Q: The target is an archaeal winged helix-turn-helix transcriptional regulator.

Target sequence: MTYRLDRDVELLKRHLVILKTILENEPIGIIRISEITGYPQHKVRYSLRVLEQAGLIEPTPQGAITTGKVEETISEIKNALIKMVETCNDLIKFLEK

Starting nanobody, numbered sequentially: EVQLVESGGGLVQPGGSLRLSCAASGFDFGFYGMSWVRQAPGKGLEWVAVISFNGKYIDYVDSVKGRFTISRDNAKKSLYLQMNSLRAEDTAVYYCARFTFGEDGDSFYFGVRGQGTLVTVSS

Co-folded model of the target and the binder:
């Protein structure tokens, strides 16, 4: 039950780390993202496809850049994470009884 | 429906100038980067210029640097290309377009593009 959740959280973390790396270094390509983040290039490539499909990045001849949707999407993700932390805290308290 | 409509092409002498326009509709234009690409007679598509959604990143193919200026007006949902010091080799159909990552994730191709506008540079 929990290892599938752990896998999904690690995927989200990787996508967000890569998105932030692009935001701070744009335009930036796969090789440089891999060097900065430590993720292997094939994982970086997969994350770029996910971020593009979400409308958060787009390519240029010099590398990936972020779109104007990033600020709103980051805010939505932060709010979702806050709710998840609240739920996790409630579950921990429930299980301590 | 996504639509891109290019205009402003025509016949001009070498050394002349033209200003191309692209009217966009059907998508959130101000959130996405845009590009100009061109196709010379009998040739493939060539990237010419790119501008990020907010204008902070701009780049050009080397052959047009210093002569062409890309710009955008997000309120009017419009993309522009000011072309100065035109040369015969600039003769092409010009398209506005968006880039999309290729299947391998480290290449790109031109996504949605319009019908194009013909620029002919000749004496």
């Amino acid at each position: 039950m929990t290892y599938r959740l752990d896998r999904d959280v690690e995927l989200l973390k990787r996508h967000l780390v890569i998105l932030k790396t692009i935001l701070e270094n744009e335009p930036i390509g796969i090789i440089r993202i891999s060097e900065i983040t430590g993720y292997p290039q094939h994982k970086v490539r997969y994350s770029l496809r996910v971020l593009e499909q979400a409308g958060l990045i787009e390519p240029t001849p010099q590398g990936a850049i972020t779109t104007g949707k990033v600020e709103e999407t980051i805010s939505e993700i932060k709010n979702a994470l806050i709710k998840m932390v609240e739920t996790c805290n409630d579950l921990i308290k429930f299980l301590e009884k | 429906e996504v639509q891109l409509v290019e205009s402003g092409g025509g016949l001009v002498q070498p050394g002349g100038s033209l200003r191309l326009s692209c009217a966009a509709s059907g998508f959130d234009f101000g959130f996405y980067g845009m590009s100009w690409v061109r196709q010379a007679p009998g040739k493939g598509l060539e990237w010419v210029a790119v501008i990020s959604f907010n204008g902070k990143y701009i780049d050009y193919v080397d052959s047009v640097k210093g002569r062409f200026t890309i710009s955008r007006d997000n309120a009017k949902k419009s993309l522009y290309l000011q072309m100065n010091s035109l040369r015969a080799e600039d003769t092409a159909v010009y398209y506005c377009a968006r880039f999309t990552f290729g299947e391998d994730g480290d290449s790109f191709y031109f996504g949605v593009r319009g019908q194009g506008t013909l620029v002919t540079v000749s004496s």

A: Every structure and outcome here comes from computational prediction, and none from measurement.

Q: The first trial is F53L, in the binder's CDR2. How does it fare?

A: Predicted affinity falls. F53 rests against target T67 and G68, whereas the leucine variant cannot be placed reliably on the target. Leucine is still hydrophobic, so the flat ring may be what suits this loop. The starting design remains the incumbent.

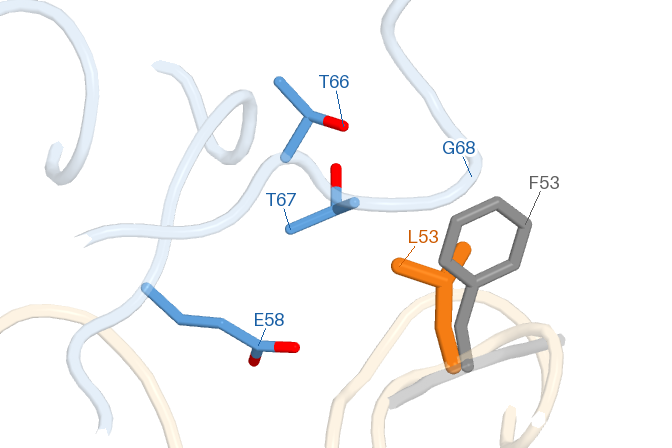
F53L is overlaid on the incumbent's pose, with the old side chain gray, the new one orange and target E58, T66, T67 and G68 blue. Each close-up shows one of several predicted models, with close polar atoms joined by dashes; the description keeps to bonds found in a majority of the models.

Q: What about F53S at the same position?

A: It is predicted to impair binding and is dropped. No dependable pose emerges, but a small polar serine probably cannot cover target T67 and G68 as the phenyl ring does.

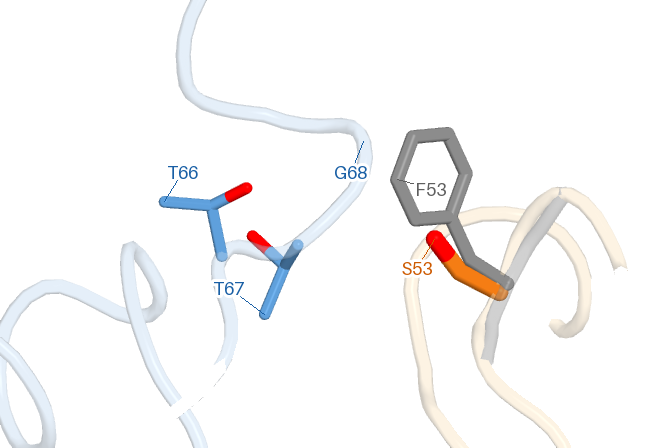
F53S is overlaid on the incumbent's pose beside target T66, T67 and G68.

Q: What happens with G33H in CDR1 and D104Q in CDR3?

A: The pair is expected to reduce affinity. In the incumbent, G33 and D104 make backbone hydrogen bonds with target E58 and R45, respectively. The variant's placement is uncertain. Histidine might crowd its site, or glutamine might forfeit an attraction to the arginine. Neither edit is kept.

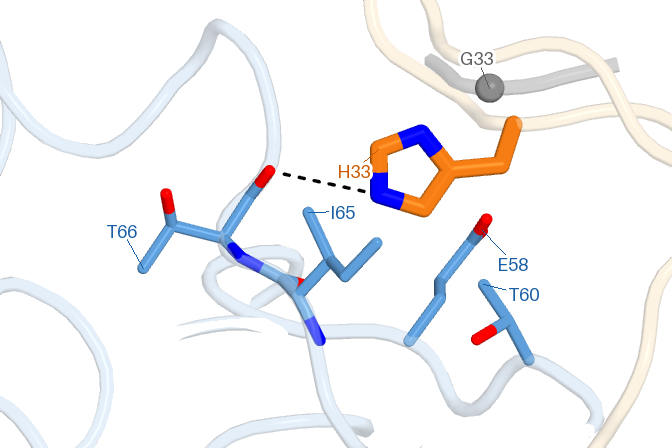
G33H is shown with target E58, T60, I65 and T66.

Q: And G33W by itself?

A: That edit is predicted to be damaging, so glycine stays. The hydrogen bond to target E58 puts this position close to the target's strand, where a rigid indole may not fit. This is an inference, since the variant has no trustworthy pose.

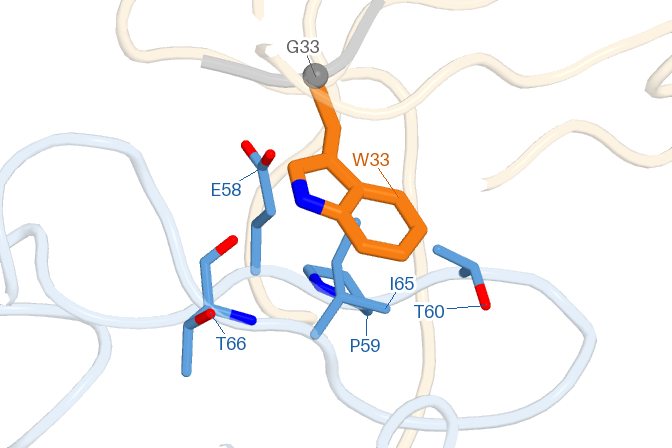
G33W is superposed on the incumbent's pose near target E58, P59, T60 and I65.

Q: Does E103D in CDR3 make a difference?

A: It is predicted to be tolerated, with about the same affinity. Aspartate keeps both the negative charge and the backbone hydrogen bond with target R49, so side-chain length seems to matter little. The incumbent retains E103.

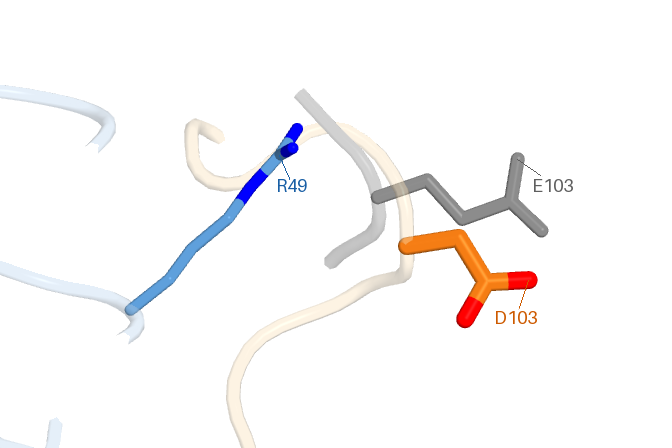
E103D is shown beside target R49.

Q: How does F53Y do together with D106Y in CDR3?

A: Predicted affinity drops, and both edits are set aside. Binder D106 touches target I30 and forms a salt bridge with R45, which a neutral tyrosine cannot reproduce. F53Y adds a hydroxyl to the ring lying on target T67 and G68. The new contacts are uncertain, and either edit could be responsible.

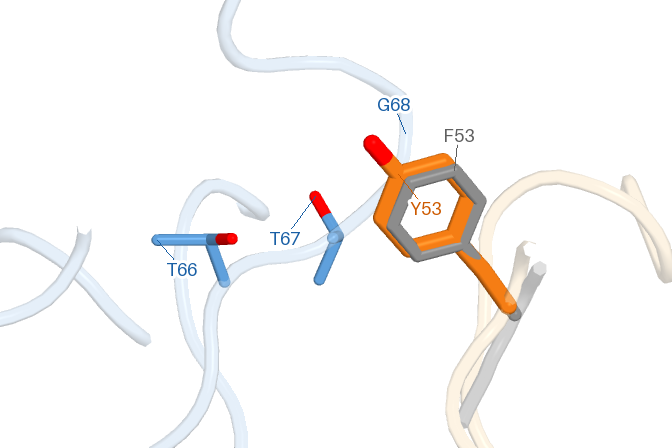
F53Y appears with target T66, T67 and G68.

Q: What about G33R with Y57S in CDR2?

A: This trial is predicted to impair binding, so the incumbent stands. Its Y57 spans target P27, T60 and Q62, a surface serine is probably too small to cover. Arginine could in principle pair with target E58, the partner of binder G33, but no reliable pose supports that idea.

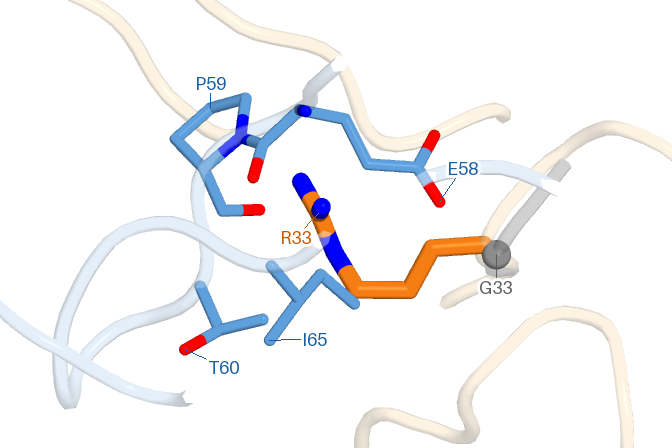
G33R is overlaid on the incumbent's pose near target E58, P59, T60 and I65.

Q: Suppose CDR1 takes both F31H and G33Y?

A: Affinity is expected to fall, and neither is carried forward. Binder F31 lies against target G68 and K69 and shares a main-chain hydrogen bond with G68. Histidine makes that side chain more polar, while tyrosine adds a large ring near target E58. The model does not settle how this variant would sit.

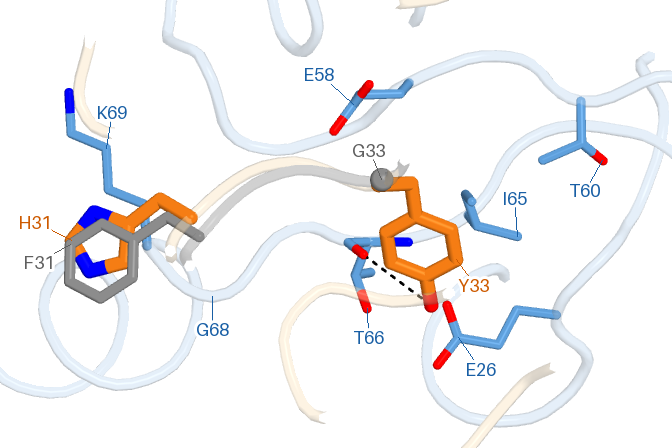
G33Y and F31H are shown with target E58, T60, I65, G68 and K69.

Q: And F53N with Y57L, both in CDR2?

A: Together they are predicted to be damaging, leaving the incumbent in place. The binder gives up one ring on target T67 and G68 and another on P27, T60 and Q62. Lost packing is a plausible cause, though the variant's geometry is unresolved.

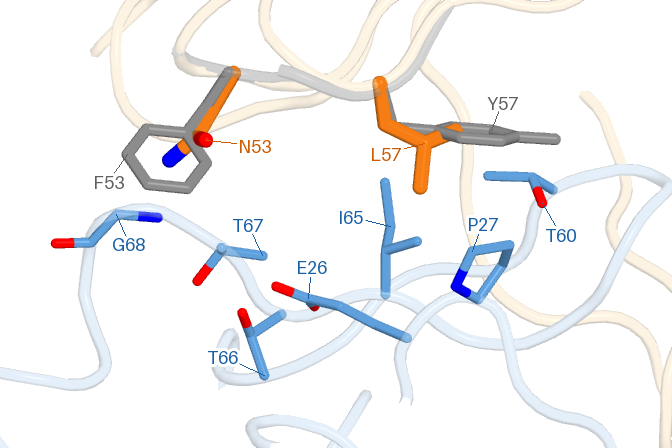
Y57L and F53N are superposed on the incumbent's pose by target P27, T60, T67 and G68.

Q: What does G33Y do alongside D59H in CDR2?

A: The combination is expected to reduce affinity and is not kept. In the incumbent, D59 hydrogen-bonds to target Q62, and G33 to target E58. Histidine could disturb the first bond and a bulky tyrosine the second, but there is no convincing pose to distinguish these possibilities.

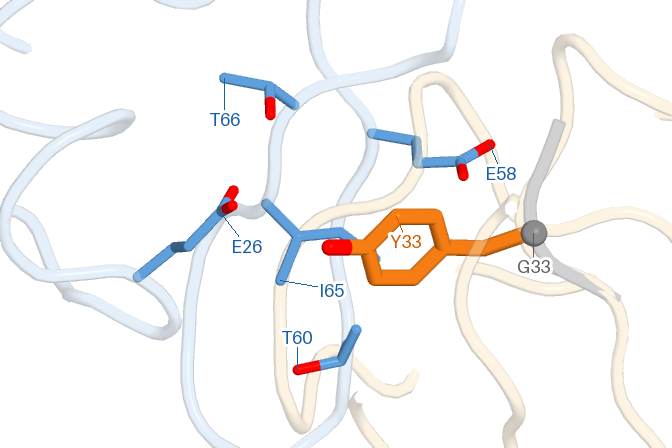
G33Y is overlaid on the incumbent's pose near target E58, T60, I65 and T66.

Q: How do G105W and F108R fare in CDR3?

A: Predicted affinity falls, so the incumbent is unchanged. Its G105 only grazes target I30, R45, L48 and R49, while its F108 sits on target P59, T60 and P61. The variant cannot be positioned with confidence. Aromatic rings generally pack well against prolines, so arginine may be a poor substitute, and tryptophan may also fit badly.

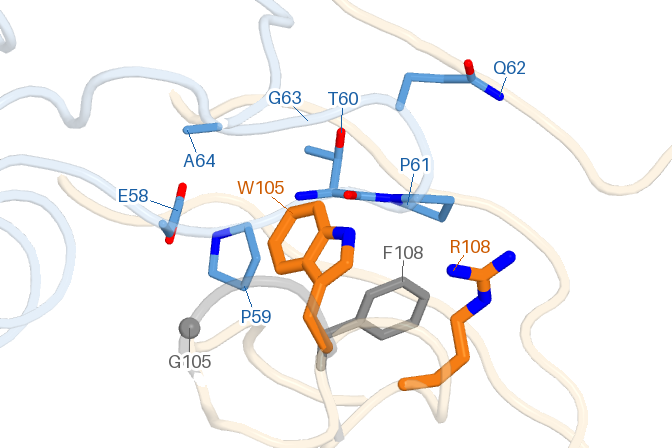
G105W and F108R are superposed on the incumbent's pose with target P59, T60, P61 and Q62.

Q: What about the charge reversals D59K and E103K?

A: They are predicted to impair binding, and both acids stay. Binder D59 hydrogen-bonds to target Q62, and binder E103 has a backbone bond with target R49. Where the lysines would lie is unclear, but a positive charge near that arginine could be repelled.

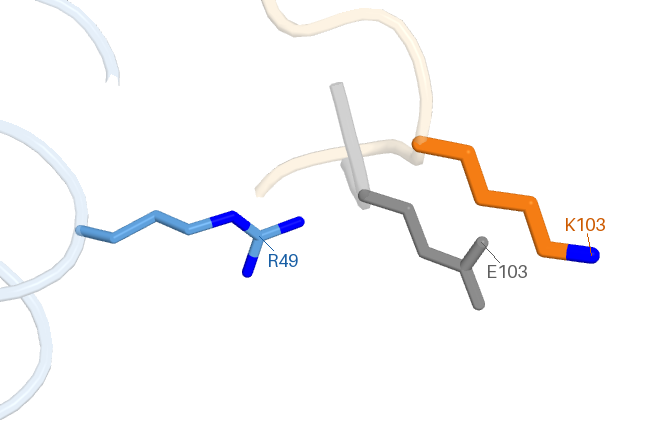
E103K is overlaid on the incumbent's pose beside target R49.

Q: What happens with F31L in CDR1 and F101M in CDR3?

A: Predicted affinity rises, and this variant becomes the incumbent. L31 keeps the main-chain bond and packing with target G68 but no longer touches K69. F101 had a backbone bond with target E52 and lay against E52, I57, E58, P59 and A64. M101 instead contacts target L48, E52 and P59, without that bond. Binder E103 also loses its bond to target R49.

These contacts do not readily explain the gain. Flexible methionine may fit more easily between the target's helix and strand, but neither edit can be credited alone.

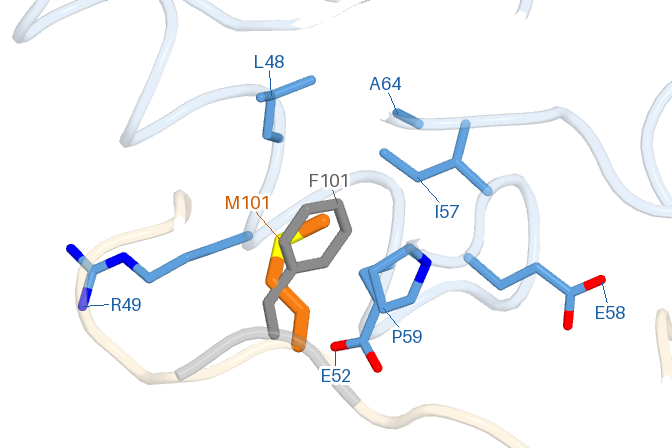
F101M is shown among target L48, E52, I57, E58, P59 and A64.

Q: How does F53H do with the reversal M101F?

A: This pair is expected to reduce affinity, so F53 and M101 stay. H53 still lies on target T67 and G68. F101 trades target L48 for I57 and E58 while keeping E52 and P59, and binder D106 loses touch with target I30. The cost could come from the more polar ring at 53, the stiffer side chain at 101, or both.

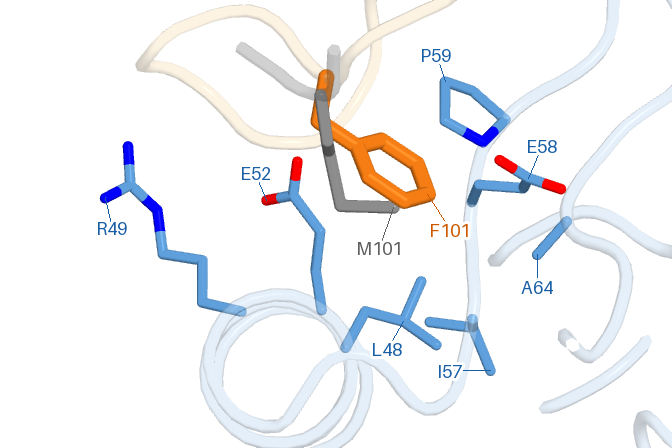
M101F is shown among target L48, E52, I57, E58 and P59.

Q: And F53L combined with D104E?

A: Predicted affinity falls steeply, and the incumbent holds. Its F53 covers target T67 and G68, and its D104 has a backbone bond with target R45, but the variant has no reliable pose. F53L was already unfavorable alone, which makes it a suspect, although the longer acid may contribute.

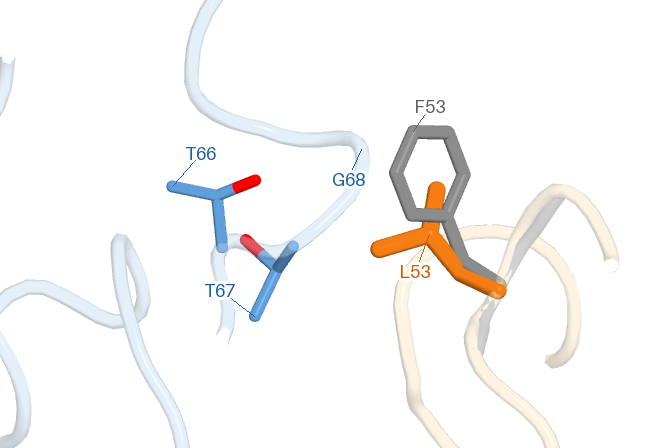
F53L is superposed on the incumbent's pose beside target T66, T67 and G68.

Q: What does Y32R in CDR1 do?

A: It is predicted to improve binding and joins the incumbent. Y32 leaned on target T67, whereas R32 forms a salt bridge with target E58. The backbone bond between binder E103 and target R49 also returns. This single edit accounts for the gain, plausibly by placing a positive charge beside an acidic strand residue.

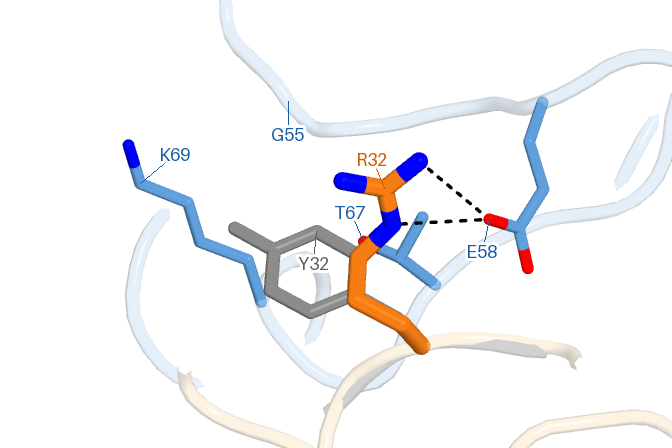
Y32R is shown with target G55, E58, T67 and K69.

Q: How about G33L in CDR1 with G105M in CDR3?

A: The pair is predicted to be advantageous, and both are kept. L33 preserves the backbone bond with target E58 and adds packing against I65. Where G105 scarcely reached the target, M105 lies along its helix at R45, L48, R49 and E52. Binder M101 shifts from target L48 to I57, and binder R32 loses its salt bridge.

Both new side chains probably fill space that glycine left empty, though their contributions cannot be separated. Position 33 evidently has room for leucine in this setting, despite the earlier results with rings and arginine.

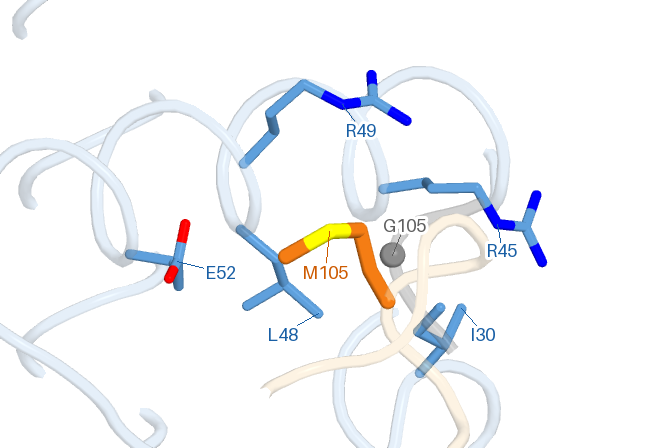
G105M is shown with target I30, R45, L48, R49 and E52.

Q: Which design comes out best overall?

A: The one carrying F31L, Y32R, G33L, F101M and G105M. Its predicted binding is far better than that of the start, and its modelled interface is moderately confident.

Its sequence is: EVQLVESGGGLVQPGGSLRLSCAASGFDFGLRLMSWVRQAPGKGLEWVAVISFNGKYIDYVDSVKGRFTISRDNAKKSLYLQMNSLRAEDTAVYYCARFTMGEDMDSFYFGVRGQGTLVTVSS

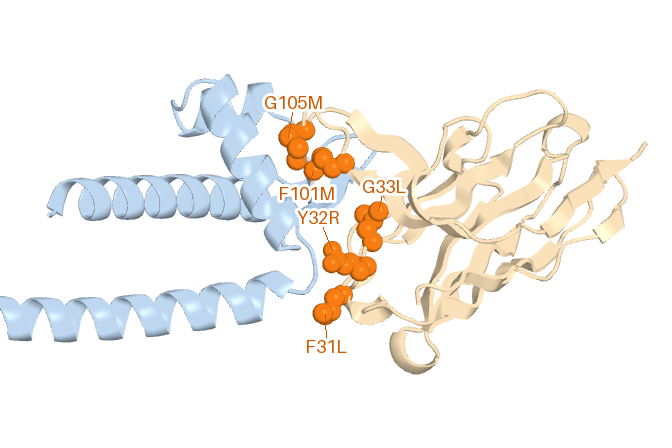
The whole final complex shows the target in pale blue, the binder in pale orange and side chains differing from the start as orange spheres.

Q: What does this target want from a binder?

A: The predictions favor aromatic packing on its loops and the adjoining strands. Binder F53 covers target T67 and G68, binder Y57 meets target P27, T60 and I65, and binder W47, F99 and F108 gather around the target's P59 to P61 stretch. The evidence is clearest for F53, where leucine and serine each lower predicted affinity alone.

They also favor non-aromatic hydrophobic side chains, judged here only in pairs. Leucines at binder positions 31 and 33 preserve backbone bonds with target G68 and E58, while methionines at 101 and 105 reach the target's helix around E52. Arginine is preferred to tyrosine at binder position 32, although its salt bridge is absent from the final model. The binder's acids at 103, 104 and 106 remain near target R45 and R49, and either acid serves at 103.

The predictions argue against stripping the ring from binder position 53 or putting tryptophan at 33. More tentatively, because those edits came in pairs, they discourage other rings or arginine at 33, removing the rings at 57 and 108, and neutralizing or reversing the CDR3 charges that face the target's arginines.